User: The target is a HigA family addiction module antidote protein, the antitoxin of a bacterial toxin–antitoxin pair. Where does this 83-residue minibinder sit on it?

Target: MINLVDPVHPGVFIREMFMEPFEISAADLSEKLHVSPSTLSRVLNGKADLSVEMALRLSRVLGRSAESWINMQTQYSLNASRKSPNVIKELDELVPIF

Starting binder: RSFERLLRRLFDPEYIRRLFLLVGNHYGVSEEEFMREMRRMYYTVLRGLGYSDEEARRAIELLAPKVRRYYRRVAAERARRAR

The two are predicted to dock like this:
Amino acid sequence: MINLVDPVHPGVFIREMFMEPFEISAADLSEKLHVSPSTLSRVLNGKADLSVEMALRLSRVLGRSAESWINMQTQYSLNASRKSPNVIKELDELVPIF
Amino acid sequence: RSFERLLRRLFDPEYIRRLFLLVGNHYGVSEEEFMREMRRMYYTVLRGLGYSDEEARRAIELLAPKVRRYYRRVAAERARRAR
């Protein structure tokens, strides 16, 4: 039986499915992506969302479509926000325009 | 990196299982779309690591049936839980 998991931040996917199995360092990856090491580090550690520009760069360097990368970030962000009490409280104040 | 070692990593049951678990968050994606993304991923990684076009395509052909089988198992499990 396959155990399903919640959406993960794209940084987890990059580290576990690319960097670790193929021994790709953060330094090498940042060089290939043409981004600073600090910019990459924030994405890898879940401290920053994966931007559209980063998704385009990742699609060239690691593969998968830019759309696939953005969808992964979107699913993570939606799941996390839907569980946030502060977000729920703010959303409950909203009323339909009609 | 030798072609044989690469195949061992790509065919590692735990690697394949983890790939599906992480991508399984895309439940509802068509089988054809899922396979297309997997092929893009594997081709880019293999070419970036220095393997030839033929080696990359061959590895993807060897993996594709296994990847498709795991996709179908996940889809069946999700369908069972939705009932």

Model: It covers a hydrophobic patch formed by target F13, M17, F18 and F22, bordered by acidic E16 and by a loop carrying R64 and S65. Binder helices 2 and 3 supply most of the contact, helix 1 meets target P21 and F22, and helix 4 reaches the target's N-terminal segment. Every structure here is modelled, and every effect on binding comes from a computed interface score rather than an experiment. Each design is compared with the template, meaning the best design so far.

User: What does L10K/L49I do to the starting binder?

Model: Predicted affinity falls sharply. In the template, L10 in helix 1 grazes target F22, and L49 in helix 3 rests against the same ring. The variant cannot be placed reliably. A charge and a differently branched side chain may both suit that aromatic surface poorly, but their effects cannot be separated.

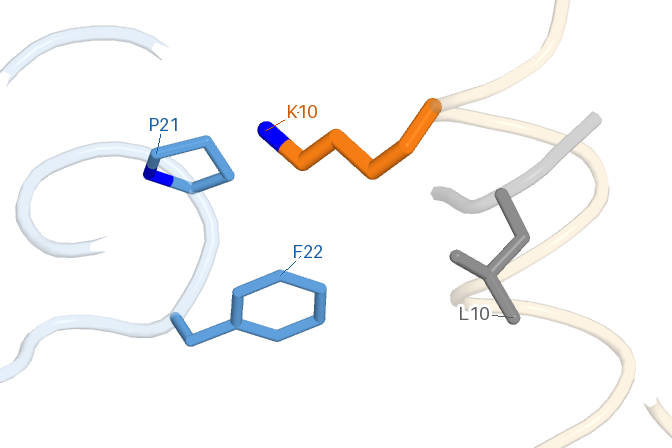
L10K beside target P21 and F22, with the old side chain gray, the new one orange and target residues blue. In every panel, a dashed line is a polar contact in that particular model; the description keeps to bonds found in a majority of the models.

User: What about R9K/L22Y/E37A/R81G?

Model: This design is far inferior by the score and has no dependable binding geometry. Originally, R9 hydrogen-bonds to the target P21 backbone, L22 in helix 2 lies against target V8, F13 and M17, E37 bonds to target S65, and R81 skims target L4. Tyrosine may be too bulky at position 22, although any of the substitutions could contribute.

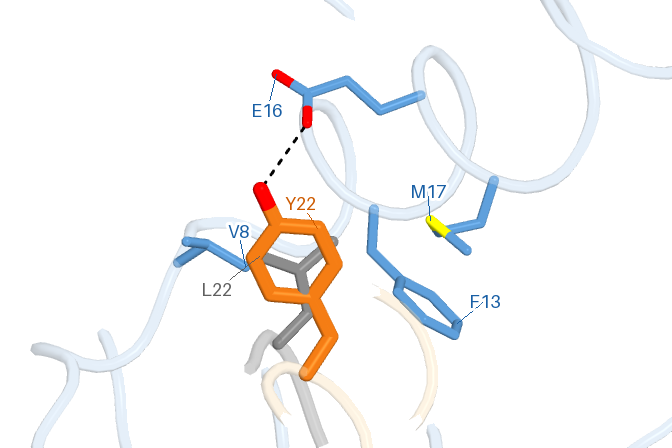
L22Y with target V8, F13, E16 and M17.

User: And E37Q/M41N, both in helix 3?

Model: Predicted affinity falls steeply, and the binder's placement becomes uncertain. Template E37 hydrogen-bonds to target S65, while M41 contacts target F18 and R64. Glutamine can still form hydrogen bonds, so replacing a long hydrophobic methionine with short, polar asparagine seems the likelier cost.

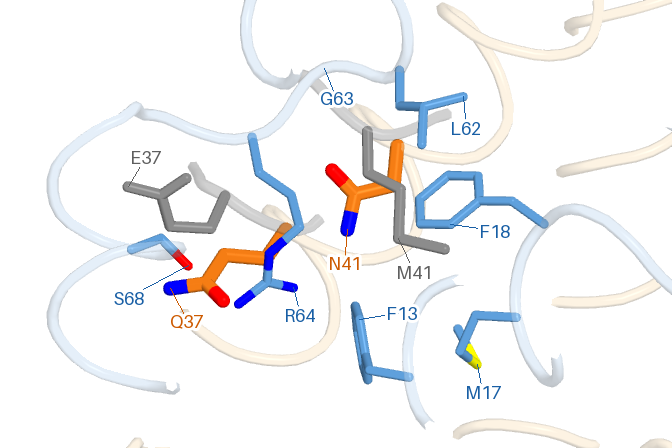
M41N and E37Q near target F18, L62, R64 and S68.

User: How does R1W/L10Y/R40E/R81D fare?

Model: It is much inferior by the score. Beforehand, R1 has no stable partner, L10 and R81 brush target F22 and L4 respectively, and R40 in helix 3 leans on target R64. The design adds large aromatics and reverses two charges, but without a trustworthy complex the cause stays unresolved.

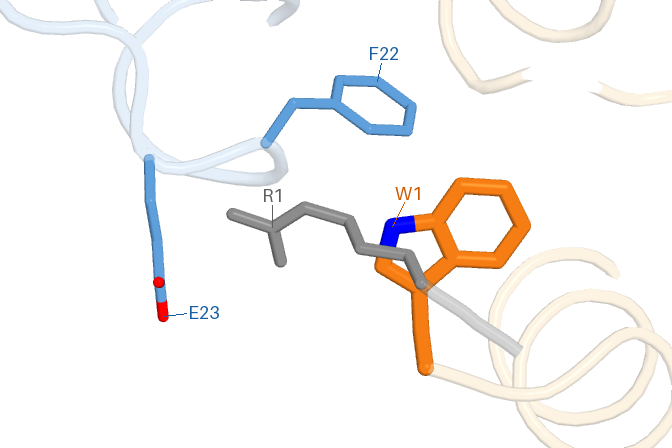
R1W beside target F22 and E23.

User: What happens with R1M/F20R?

Model: Predicted affinity rises, and this becomes the template. Neither original residue holds a steady contact, whereas M1 at the binder's N-terminus meets target F22, and R20 in helix 2 lies against target V5. Flexible, nonpolar methionine plausibly suits the aromatic ring, though the credit may be shared. Elsewhere, binder L21 gains target E16 and M17, and the N25 backbone bonds to target R64, while R18 loses its salt bridge to target E16.

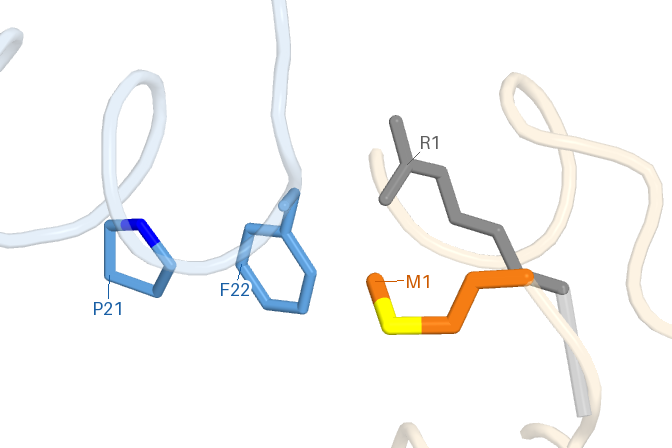
R1M beside target P21 and F22.

User: What does H26M/Y27E do?

Model: Predicted affinity is essentially unchanged, so the template stays. In the loop after helix 2, H26 contacts target R64 and hydrogen-bonds to target S68; methionine only brushes them. Y27 rests on target Q75, while glutamate finds no lasting partner. These loop contacts appear dispensable, or are offset as binder L22 regains target M17.

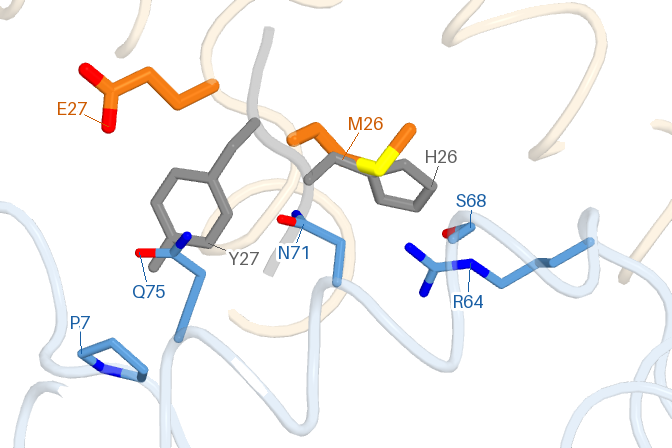
H26M and Y27E with target R64, S68, N71 and Q75.

User: And L19V/R20L in helix 2?

Model: The design is inferior by the score. Position 19 only grazes target M17 with either side chain, and position 20 switches from target V5 to target I2. Binder L21, N25 and H26 lose interactions with target M17, R64 and S68 respectively, but other contacts form, so no single explanation stands out.

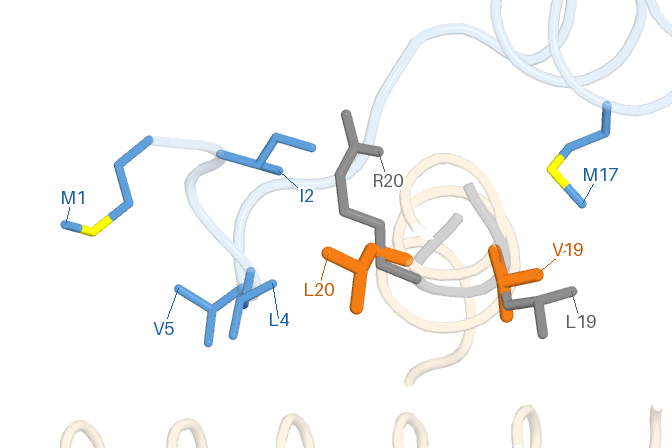
R20L and L19V with target I2, L4, V5 and M17.

User: How about Y15F/M41Q/L49M/R73Y?

Model: It is about level by the score and is not carried forward. F15 in helix 2 keeps target P21 but loses target M17. Q41 preserves contact with target F18 and R64 and adds a hydrogen bond to the latter, suggesting that a sufficiently long polar side chain can serve here. M49 retains target F22 but not target I24, and Y73 still meets target I2.

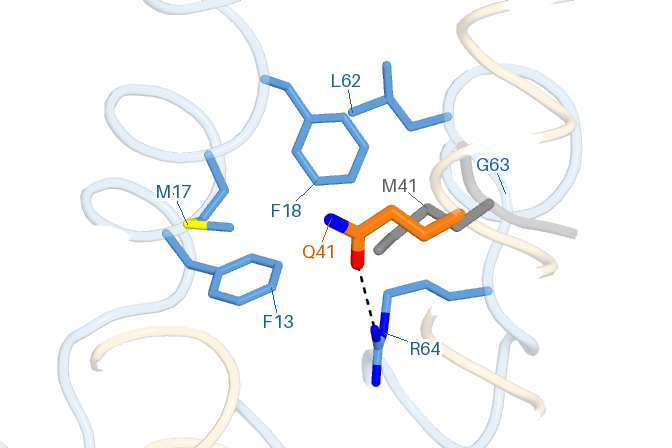
M41Q among target F13, F18, L62 and R64.

User: What comes of R9Y/E37Q?

Model: Predicted affinity falls a long way, with no reliable arrangement of the complex. Template R9 bonds to the target P21 backbone and forms a salt bridge with target E23, whereas E37 only skims target S65 and S68. Tyrosine cannot supply the positive charge, which makes position 9 the stronger suspect.

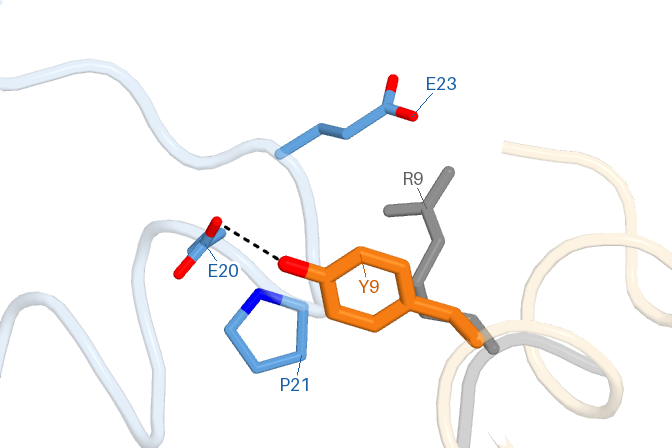
R9Y near target E20, P21 and E23.

User: And R18M/L21A?

Model: This design is far inferior by the score. In helix 2, R18 bonds to the target E16 backbone and pairs with target E20; methionine offers only packing against target E16, M17 and P21. Shortening L21 trades target E16 and M17 for target F13. Lost polar interactions at this acidic edge may matter, as may the bonds to target R64 and S68 that also disappear.

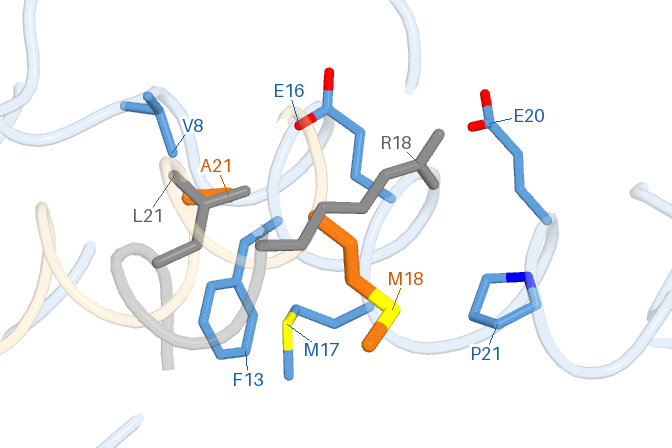
R18M and L21A with target F13, E16, M17, E20 and P21.

User: What is the effect of Y42L/R73E?

Model: Predicted affinity falls. Y42 in helix 3 sits against target F22, which leucine scarcely reaches. R73 in helix 4 contacts target I2, and glutamate lets go of it. Both replacements are smaller, so reduced surface coverage is a reasonable inference.

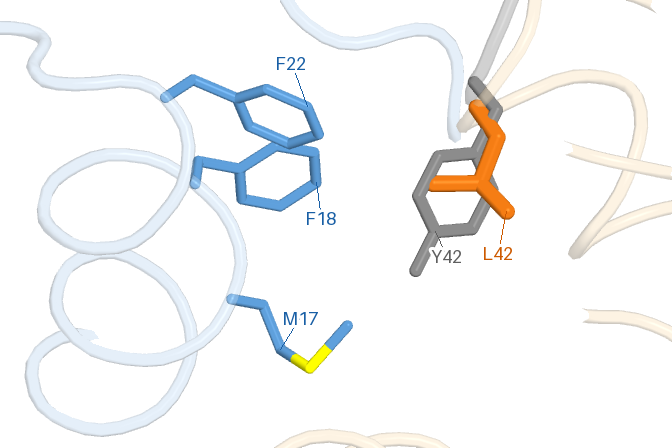
Y42L beside target M17, F18 and F22.

User: How does M1W/L19Y/N25Q/E77F compare?

Model: It is inferior by the score. Position 1 moves from target F22 to target E23, and F77 in helix 4 only brushes target L4, where E77 rests more fully. Y19 engages target M17 more than leucine does, and Q25 bonds to the backbone of target D6 and V8, giving up target R64 and M72. Those gains apparently fail to cover the losses, which include the salt bridge from binder R9 to target E23.

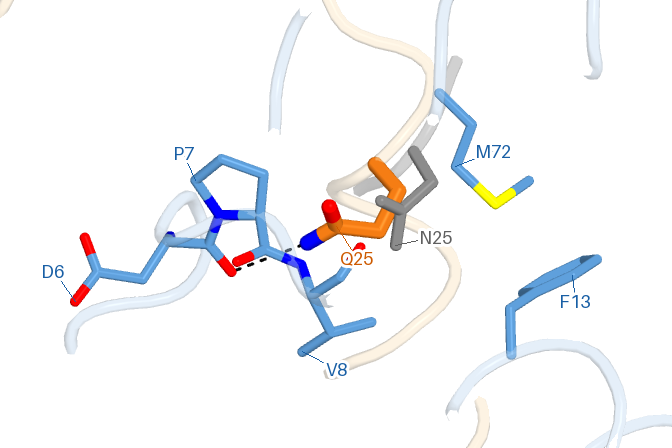
N25Q with target D6, P7, V8, F13 and M72.

User: What about S2E/Y15F/L49A/R73A?

Model: Predicted affinity falls markedly. Position 2 has no steady contact either way. Position 15 loses target M17 and P21, position 49 loses target F22 and I24, and A73 hardly reaches target I2. Since Y15F also appears in a neutral design, the alanines look more suspect, particularly at position 49, where methionine preserves contact with the target ring.

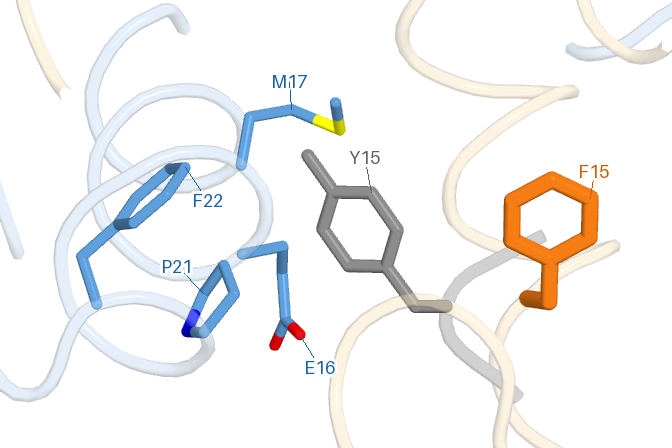
Y15F near target E16, M17, P21 and F22.

User: And N25S/Y27E?

Model: Predicted affinity holds roughly steady, and neither substitution is kept. At the end of helix 2, S25 lacks asparagine's bond to the target V8 backbone but adds one to target R64 and still touches target M72. E27 gives up target Q75, and binder H26 loses target R64 and S68. Gains and losses may cancel.

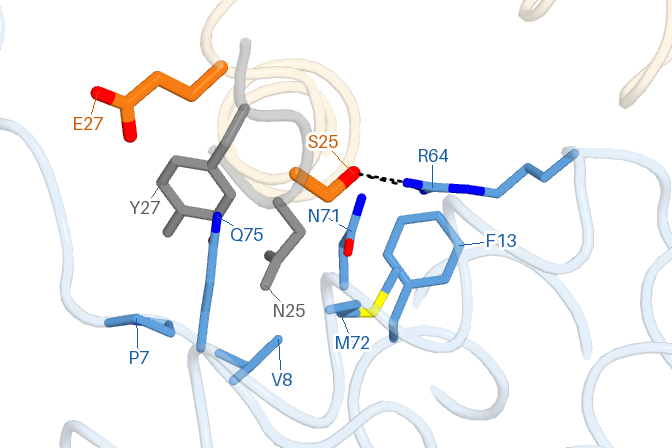
N25S and Y27E with target V8, R64, M72 and Q75.

User: What does G24I/N25S/H26F/E37Q do?

Model: It is superior by the score and becomes the template. Binder I24 reaches target V8, where glycine has no steady contact. S25 adds target F13 and a further bond to target R64. F26 lies against target R64 and S68, replacing histidine's hydrogen bond with packing, and Q37 turns a glancing contact into hydrogen bonds with target S65. Added nonpolar surface alongside these bonds may explain the gain, but no substitution is isolated. E37Q also occurs in two much poorer designs, so its context seems to matter.

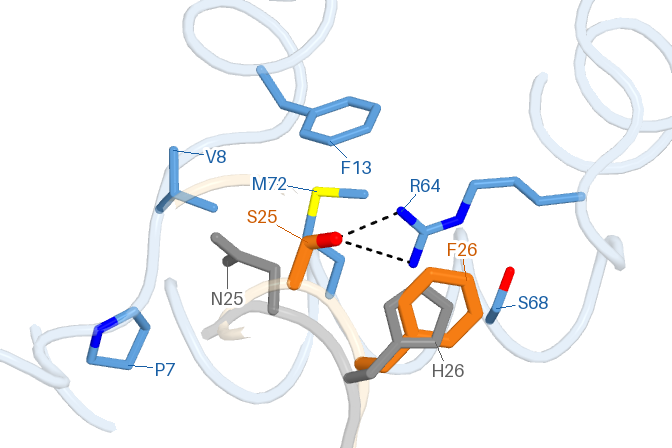
N25S and H26F with target F13, R64, S68 and M72.

User: How about R5H/L10E/R18K/I24Y?

Model: Predicted affinity falls heavily. In helix 1, H5 loses arginine's salt bridge to target E23, and E10 loses leucine's contact with target F22; binder M1 and L6 also leave that ring. Position 24 shifts from target V8 to target V5. K18 pairs with target E16 and E20, but binder E14 now sits near those same acids. Disengagement of helix 1 and charge repulsion are plausible causes.

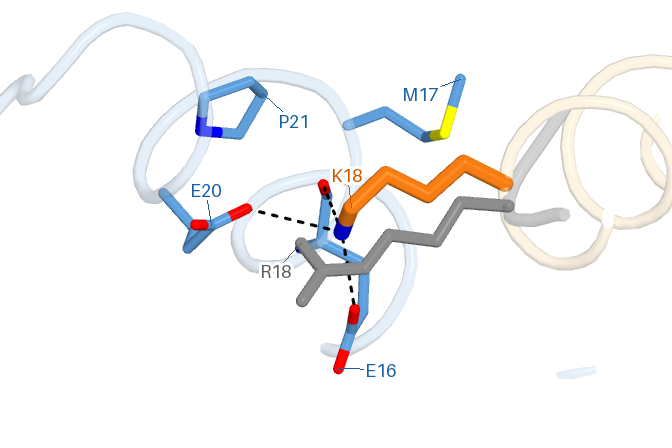
R18K with target E16, M17, E20 and P21.

User: And M1E/R9V/R18M/F26R?

Model: The design is far inferior by the score and yields no credible placement. In the template, M1 covers target F22, R9 and R18 pair with target E23 and E20 respectively, and F26 lies against target R64 and S68. Removing those salt bridges while placing an acid near the ring and a positive charge near target R64 probably strains several regions together.

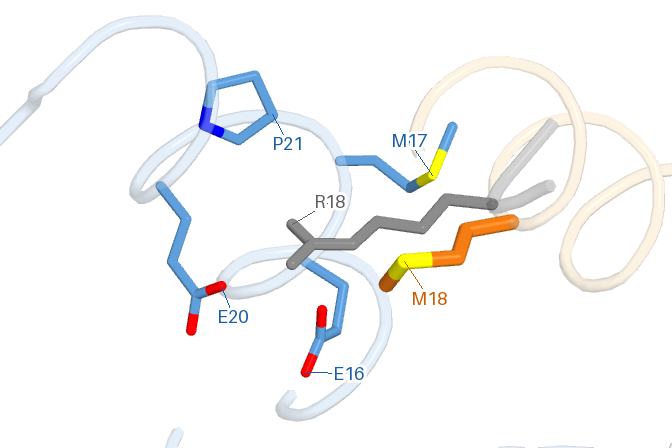
R18M beside target E16, M17, E20 and P21.

User: Which design is best overall?

Model: The one carrying R1M/F20R/G24I/N25S/H26F/E37Q. It is far superior to the start by the score, and its interface is predicted with confidence.

Final binder: MSFERLLRRLFDPEYIRRLRLLVISFYGVSEEEFMRQMRRMYYTVLRGLGYSDEEARRAIELLAPKVRRYYRRVAAERARRAR

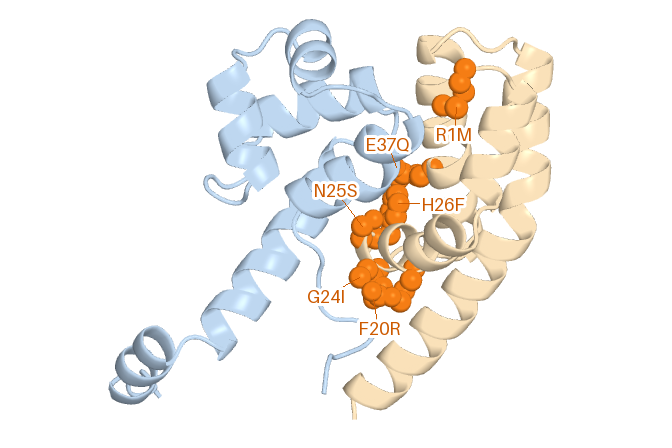
The whole final complex, with the target pale blue, the binder pale orange and side chains that differ from the start as orange spheres.

User: What does this target want from a binder?

Model: The predictions favor broad hydrophobic coverage. Binder M1, L6, L10, Y42, L46 and L49 surround target F22, while M41, Y42 and V45 cover target F18. In helix 2, Y15, L21, L22 and I24 span target V8, F13, M17 and P21.

They also favor long, positive side chains at binder positions 5, 9 and 18, facing target E23 and E20. Near target R64 and S65, the preferred combination is a small hydrogen-bonding residue at binder position 25, an aromatic at 26 and glutamine at 37. Position 27 appears tolerant, and position 41 can accommodate glutamine in at least one setting.

The predictions argue against charges at binder position 10, neutral replacements at 9 or 18, and shorter side chains at 41, 42 or 49. Because every design combines substitutions, these preferences for individual positions remain inferences.